Student: What does the starting design look like? It is a nanobody, and its target is a LexA repressor DNA-binding domain-containing protein from Paenibacillaceae.

Target: MKQLTHKQAAALASIESFIQRNSYSPTIRELAKELRYKSSSTVHALLDKLEEKGYISREEAGPRTIRVLKGTQPSSDELATMNETLIQQMQVIADTSTEESIAGAARQTLRDLGVYMESK

Starting nanobody: QVQLAESGGGLVQAGGSLRLSCAASGRLDEFAILGWFRQAPGKERDFVAGITTVDGTTYYADSVKGRFTITRDNYKNTLYLQMDSLKPEDTAVYYCKGDYPSDSTDDADVVWGQGTLVTVSS

The predicted pose of the binder on its target:
Amino acid sequence: MKQLTHKQAAALASIESFIQRNSYSPTIRELAKELRYKSSSTVHALLDKLEEKGYISREEAGPRTIRVLKGTQPSSDELATMNETLIQQMQVIADTSTEESIAGAARQTLRDLGVYMESK
Amino acid sequence: QVQLAESGGGLVQAGGSLRLSCAASGRLDEFAILGWFRQAPGKERDFVAGITTVDGTTYYADSVKGRFTITRDNYKNTLYLQMDSLKPEDTAVYYCKGDYPSDSTDDADVVWGQGTLVTVSS
Repeated sequence: MKQLTHKQAAALASIESFIQRNSYSPTIRELAKELRYKSSSTVHALLDKLEEKGYISREEAGPRTIRVLKGTQPSSDELATMNETLIQQMQVIADTSTEESIAGAARQTLRDLGVYMESK
Repeated sequence: QVQLAESGGGLVQAGGSLRLSCAASGRLDEFAILGWFRQAPGKERDFVAGITTVDGTTYYADSVKGRFTITRDNYKNTLYLQMDSLKPEDTAVYYCKGDYPSDSTDDADVVWGQGTLVTVSS
């Protein structure tokens, strides 16, 4: 991935934050307001660079078509995968640690989260 | 025009923490974007962390995510960089930067501080 300039990174972060807060992508004018650009042409140039560098995609027609392809935050799918991995490792600790204080803490954490699985 | 002055640098052991401050001579909200950069000896100045002033969106270089936190206090007109879990490779002169609102994608209309040295010993 090509490195972003400071203004390009700020634009990408603003897009991500907007989508996270609103569950839809920002318009050009909304981004200009958040980044305090006076002209939408400056935002278009930033988006062209982000698209060229592979960080976003856009549809040519319609509003709110920006999608983040490579962001600064894990996606919700990536977060779910990370959670599954962490739960699995905590379960292994609970099942296999020979120190009861450690195994017991792992079991209690899993129970508090509602994901504990009894071993055989 | 707003001037920026960094402080809080010093010598710290690896694994330690340090908080940098960047005091502004005027309001931080005059800038559209605020940030921290660093320059290690013989290297170019690299981005560390940034914050937008309208909604306070923060963003970080990959090398510092989860260890560094940028914050601001608009009441004191001061930008902060909390640096935790410091490593020897974090050794650099740290600069704060303010970007005024601009219709340019270049680094026009910017203010830099003078820099503060952070040394992380192993």

Tutor: All the structures and outcomes here come from computation, not measurement. Numbering is sequential along each chain, not by an antibody scheme.

The nanobody's CDR1 meets the target's loop residue Arg36. CDR2 lies against a helical face carrying Ala9, Ala10, Ala13 and Ser17, while CDR3 reaches Lys7, Lys38, Thr42 and Leu46. Side chains from all three loops and the framework surround the target's His6.

Student: The binder's Asp106, in CDR3, hydrogen-bonds through its backbone to the target's Lys7. Tell me whether p.Asp106Asn affects binding.

Tutor: It seems to: predicted binding weakens, and the variant has no reliable pose. Asparagine keeps the backbone and roughly the shape, so the lost negative charge may matter. The starting design remains the parent, our best so far.

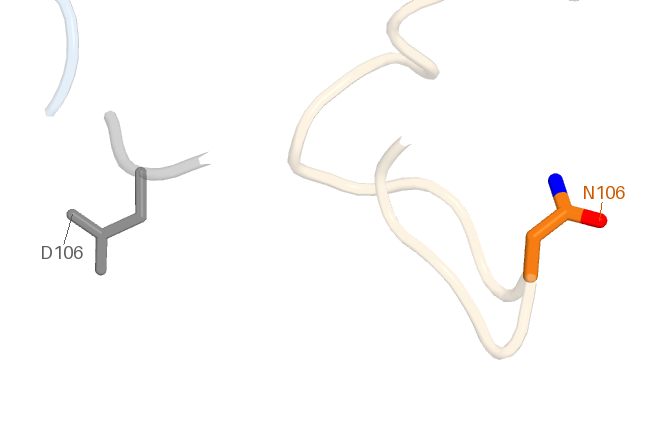
The p.Asp106Asn variant laid onto the parent's pose, with no target residue close enough to draw; close-ups show old side chains in gray, new ones in orange and target residues in blue. Here and below, any dashes link polar atoms that lie close in one sampled model; the text counts only contacts that most of the models share.

Student: Ser102 in CDR3 only grazes the target's Lys7, Arg36 and Tyr37. Would ordering p.Ser102Phe give me a better binder?

Tutor: No, a worse one is predicted, with an uncertain placement. A bulky ring may crowd this part of the loop.

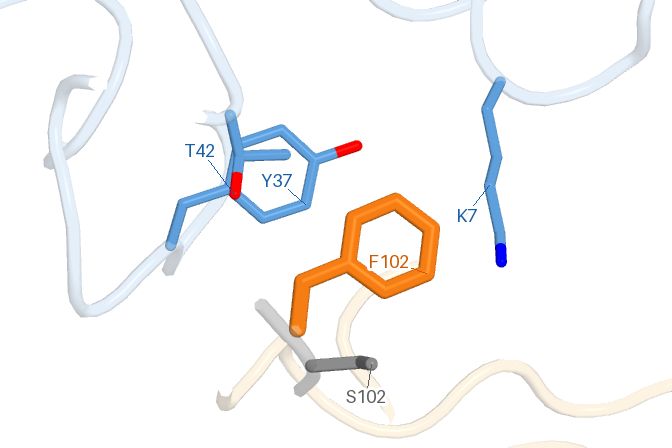
Close-up of p.Ser102Phe with target Lys7, Tyr37 and Thr42.

Student: Tyr59 in CDR2 rests on the target's His6, Ala9, Ala10 and Ala13, and hydrogen-bonds to His6. Does p.Tyr59Trp cost us anything?

Tutor: No cost; modelled binding holds. Tryptophan covers the same residues without the hydrogen bond, and the binder's Asp55 now packs against the target's Glu34. Small alanines leave a shallow surface that a broad ring can cover, so packing probably matters more than that bond. With nothing gained overall, tyrosine stays.

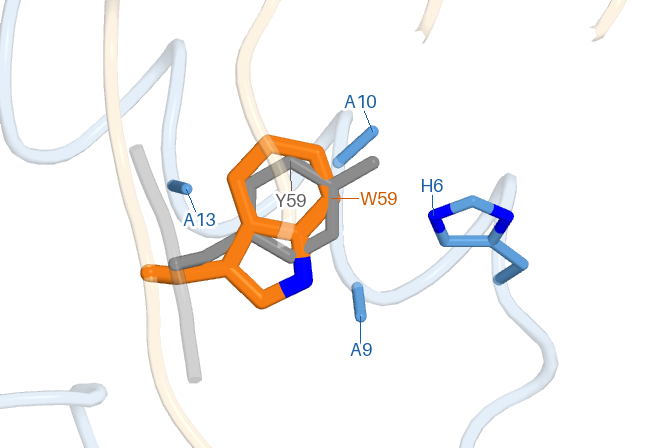
Close-up of p.Tyr59Trp with target His6, Ala9, Ala10 and Ala13.

Student: Does p.Tyr59Leu, on that same histidine and alanine patch, compromise binding relative to the parent?

Tutor: Yes, the prediction is weaker, and no convincing pose emerges. Leucine is hydrophobic, but it presumably lacks the reach and flat face of either ring.

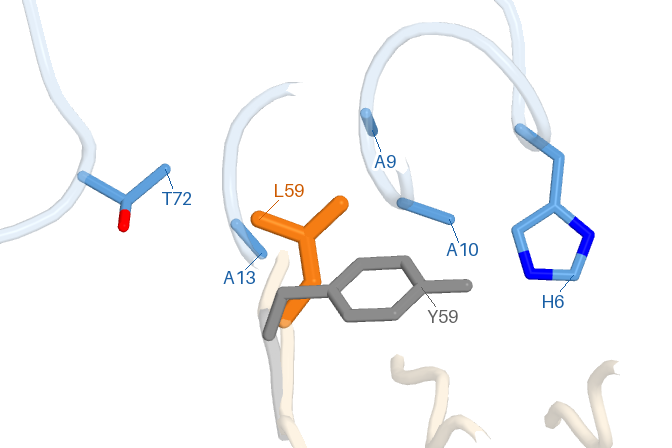
The p.Tyr59Leu variant laid onto the parent's pose, with target His6, Ala9, Ala10, Ala13 and Thr72.

Student: Back to Asp106 and its backbone bond to the target's Lys7. Choose a label for p.Asp106Leu: beneficial, detrimental or neutral.

Tutor: Detrimental, as predicted, with no dependable pose. Like asparagine, leucine removes the charge. The carboxylate may shape CDR3 or complement the basic target surface, though the backbone contact alone doesn't explain the result.

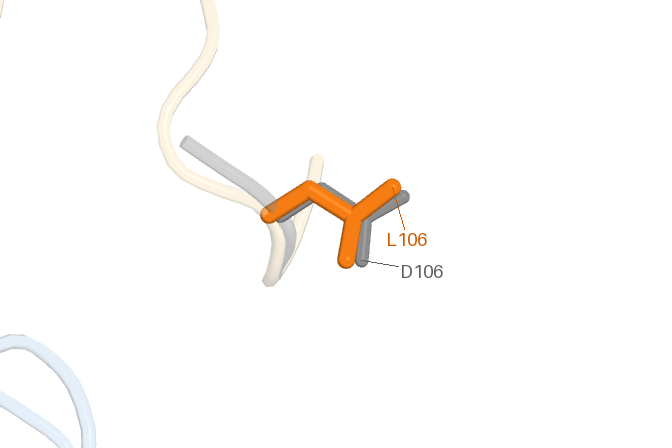
Close-up of p.Asp106Leu, with no target residue near enough to draw.

Student: Asp55 in CDR2 forms a salt bridge with the target's Arg21 but also sits near its Glu34. Tell me whether p.Asp55Lys affects binding.

Tutor: It seems to: predicted binding improves, and this becomes the parent. Lys55 packs against both Arg21 and Glu34, although it now shares a charge with the arginine. Relief from repulsion by Glu34, plus packing by the longer side chain, plausibly outweighs the lost salt bridge.

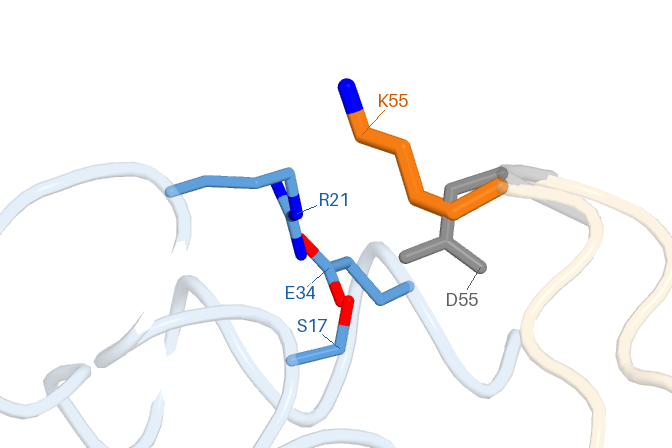
Close-up of p.Asp55Lys with target Ser17, Arg21 and Glu34.

Student: With Lys55 in place, Asp106 still makes its backbone bond to the target's Lys7. Would ordering p.Asp106Asn now give me a better binder?

Tutor: No, it is again predicted to be worse, and its position is unresolved. The preference for aspartate survives the change in CDR2.

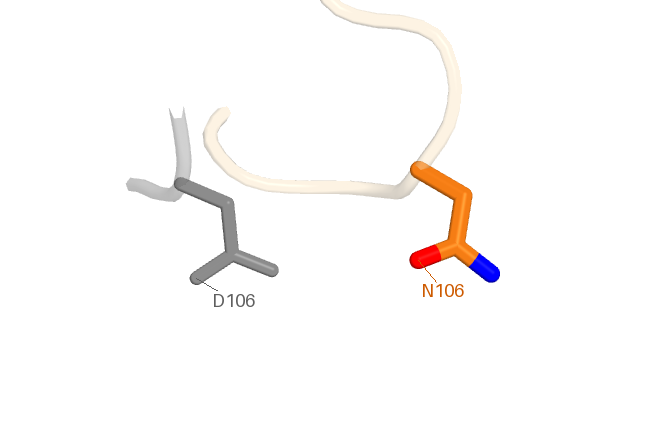
The p.Asp106Asn variant laid onto the Lys55 parent's pose, with no target residue close enough to draw.

Student: Gly35, at the end of CDR1, has no consistent contact with the target. Does p.Gly35His cost us anything?

Tutor: Yes, computed binding drops, and the pose becomes doubtful. Glycine may leave room that the target's His6 or neighbouring binder residues need.

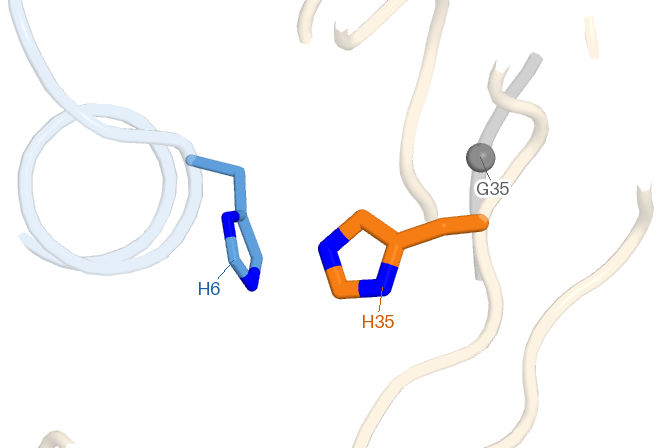
Close-up of p.Gly35His with target His6.

Student: Ala32 in CDR1 packs against the target's Arg36. Does p.Ala32Pro compromise binding?

Tutor: Yes, it is expected to, and there is no trustworthy pose. Proline restricts the backbone and removes its amide hydrogen. That could distort the stretch where the binder's Asp29 and Phe31 make backbone hydrogen bonds to Arg36.

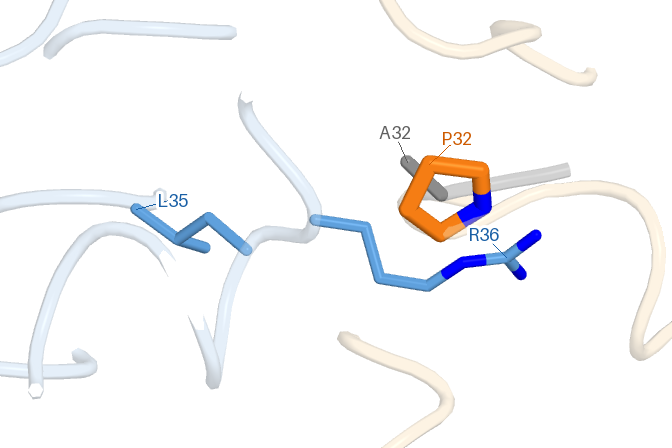
Close-up of p.Ala32Pro with target Leu35 and Arg36.

Student: Return to Ser102, lightly touching the target's Lys7, Arg36 and Tyr37. Which label fits p.Ser102Tyr?

Tutor: Detrimental, in the prediction. Tyrosine only brushes Lys7 and Tyr37. Meanwhile the binder's Ala32 comes off Arg36, Thr105 comes off Leu46, and Asp103 loses its backbone bond to Thr42. As with phenylalanine, the ring seems to disturb the fit while offering little in return.

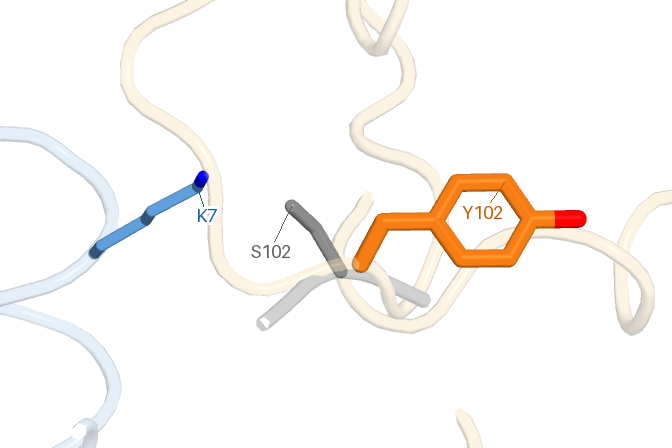
Close-up of p.Ser102Tyr with target Lys7.

Student: Tell me whether p.Tyr59Glu affects binding, given that the tyrosine covers the target's His6 and the alanines.

Tutor: It seems to: predicted binding weakens sharply, leaving no credible pose. Glutamate gives up the ring and would put a charge against methyl groups, which cannot compensate for the water it sheds.

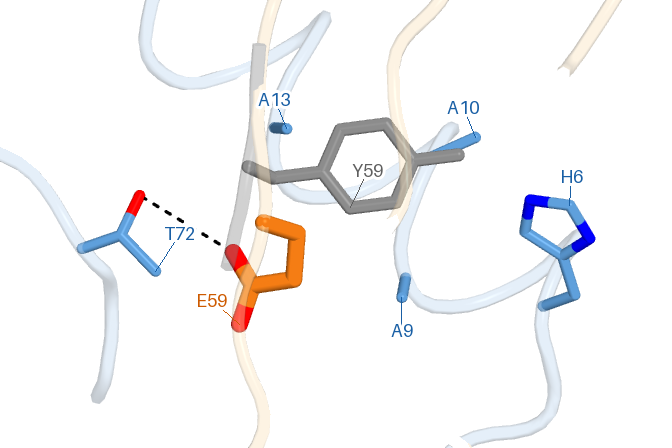
Close-up of p.Tyr59Glu with target His6, Ala9, Ala10, Ala13 and Thr72.

Student: Lys97, at the base of CDR3, makes only glancing contact with the target's His6. Would ordering p.Lys97Val give me a better binder?

Tutor: No, a worse one is expected, with an unsettled pose. So faint a contact doesn't explain the loss. The lysine may instead support the binder's own acidic CDR3.

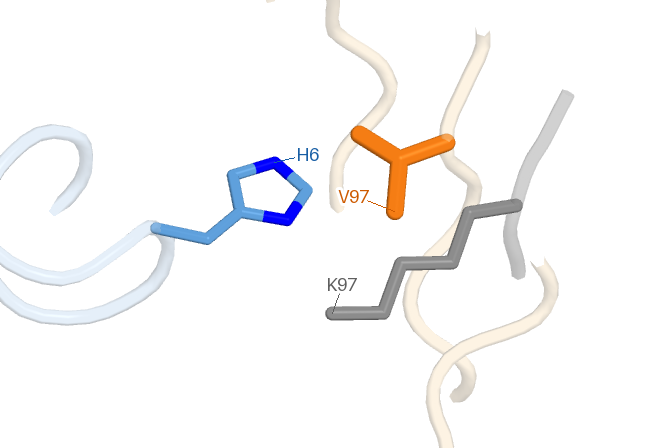
Close-up of p.Lys97Val with target His6.

Student: Does p.Tyr59His cost us anything on the target's His6 and alanine patch?

Tutor: Yes, a great deal of predicted binding is lost, and the placement is unreliable. Histidine is aromatic, but smaller and more polar. Taken together, the substitutions suggest this patch wants a large, mostly nonpolar ring.

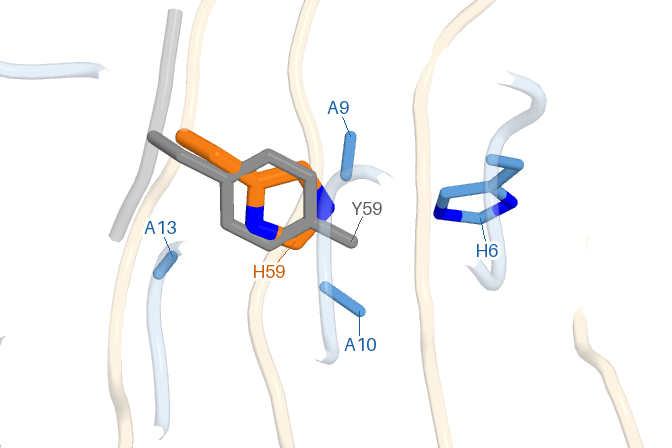
Close-up of p.Tyr59His with target His6, Ala9, Ala10 and Ala13.

Student: At Gly35, which has no steady target contact, does p.Gly35Leu compromise binding?

Tutor: Yes, severely in the model, and no firm pose is found. Both a polar ring and a hydrophobic branch fare poorly here, which points to a shortage of space.

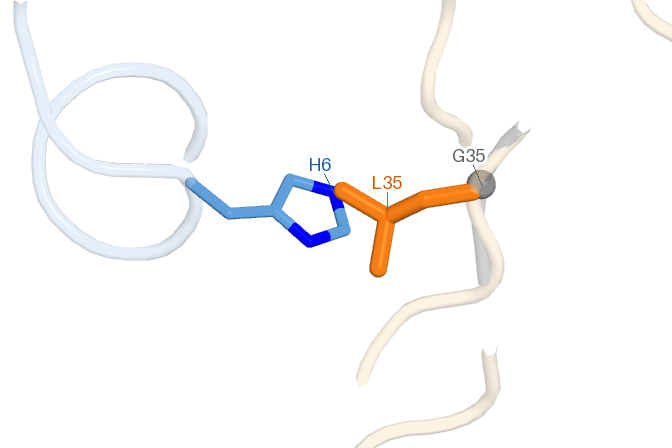
The p.Gly35Leu variant laid onto the parent's pose, with target His6.

Student: Asp103 in CDR3 packs on the target's Lys38 and hydrogen-bonds to the backbone of Lys38 and Ser39. Its own backbone bonds to Thr42. Which label fits p.Asp103Ser?

Tutor: Beneficial, by prediction, so it joins Lys55 in the parent. Ser103 retains only the bond to Thr42, but the binder's Ser102 gains a backbone-to-backbone bond with Lys38. The backbone bond to the target's Lys7 also passes from Ser104 to Thr105. The smaller side chain probably lets CDR3 settle more favorably against the target's loop.

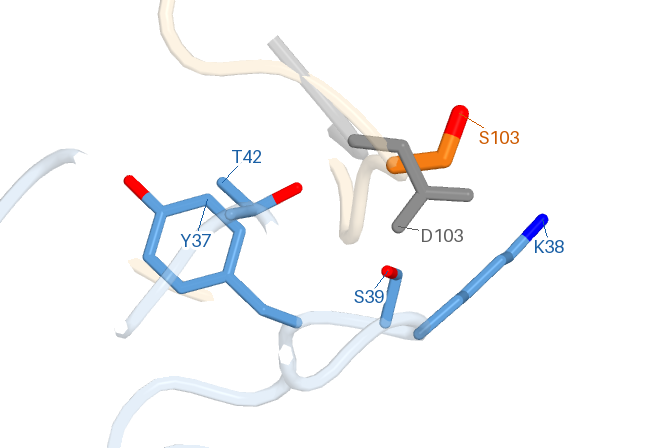
Close-up of p.Asp103Ser with target Tyr37, Lys38, Ser39 and Thr42.

Student: Thr57 in CDR2 began with a hydrogen bond to the target's Ser17, but in this parent it just packs on Ala13. Tell me whether p.Thr57Val affects binding.

Tutor: It seems to: predicted binding improves greatly, and valine is kept. Val57 packs on both Ala13 and Ser17, and the binder's Asp99 regains the hydrogen bond to His6 seen at the start. Valine has threonine's shape with a methyl replacing the hydroxyl. That likely suits the alanine-rich face better than a polar group with no target partner.

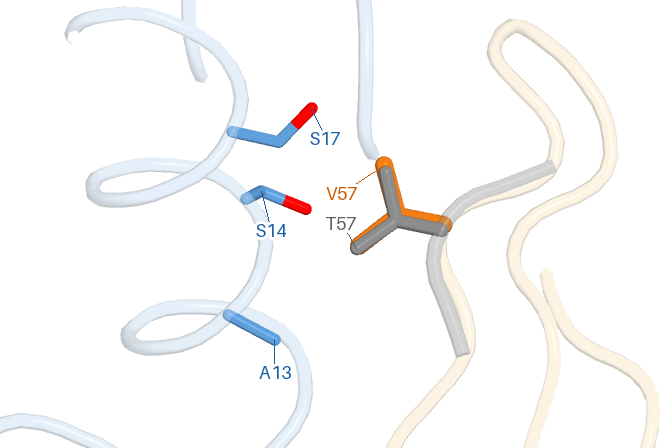
Close-up of p.Thr57Val with target Ala13, Ser14 and Ser17.

Student: Which design is best overall?

Tutor: The one combining p.Asp55Lys, p.Asp103Ser and p.Thr57Val. It has a confidently modelled interface and is predicted to bind far better than the start.

Final nanobody: QVQLAESGGGLVQAGGSLRLSCAASGRLDEFAILGWFRQAPGKERDFVAGITTVKGVTYYADSVKGRFTITRDNYKNTLYLQMDSLKPEDTAVYYCKGDYPSSSTDDADVVWGQGTLVTVSS

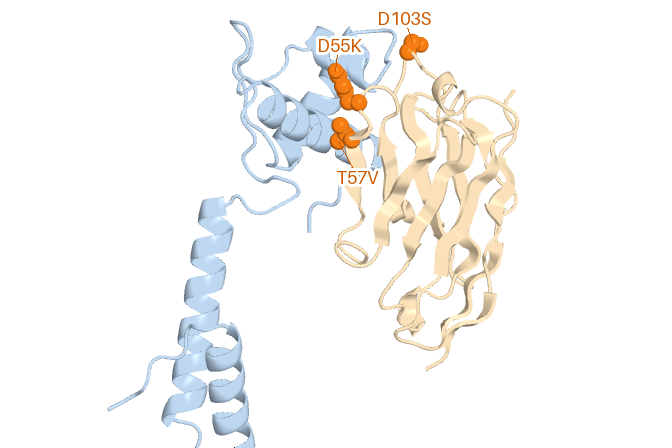
The whole final complex, with the target in pale blue, the binder in pale orange and the side chains that differ from the start as orange spheres.

Student: So what does this target want from a binder?

Tutor: The predictions favor nonpolar cover for its alanine-rich helix, with tyrosine or tryptophan at binder position 59 and valine at 57. Lysine is preferred to aspartate at 55, between the target's Arg21 and Glu34. The target's His6 is held by the binder's Phe37, Phe47, Tyr59 and Asp99, and its Lys7 forms salt bridges with Asp99 and Asp107, though of these only position 59 is varied here.

Much of the rest relies on the binder's backbone: CDR1 bonds to Arg36, and CDR3 to Lys7, Lys38 and Thr42. Those loops do best in the models with serine at 102 and 103, aspartate at 106, lysine at 97, alanine at 32 and glycine at 35. The predictions argue against bulk at 35 or 102, proline at 32, valine at 97, removing the charge at 106, and smaller or charged replacements for the ring at 59.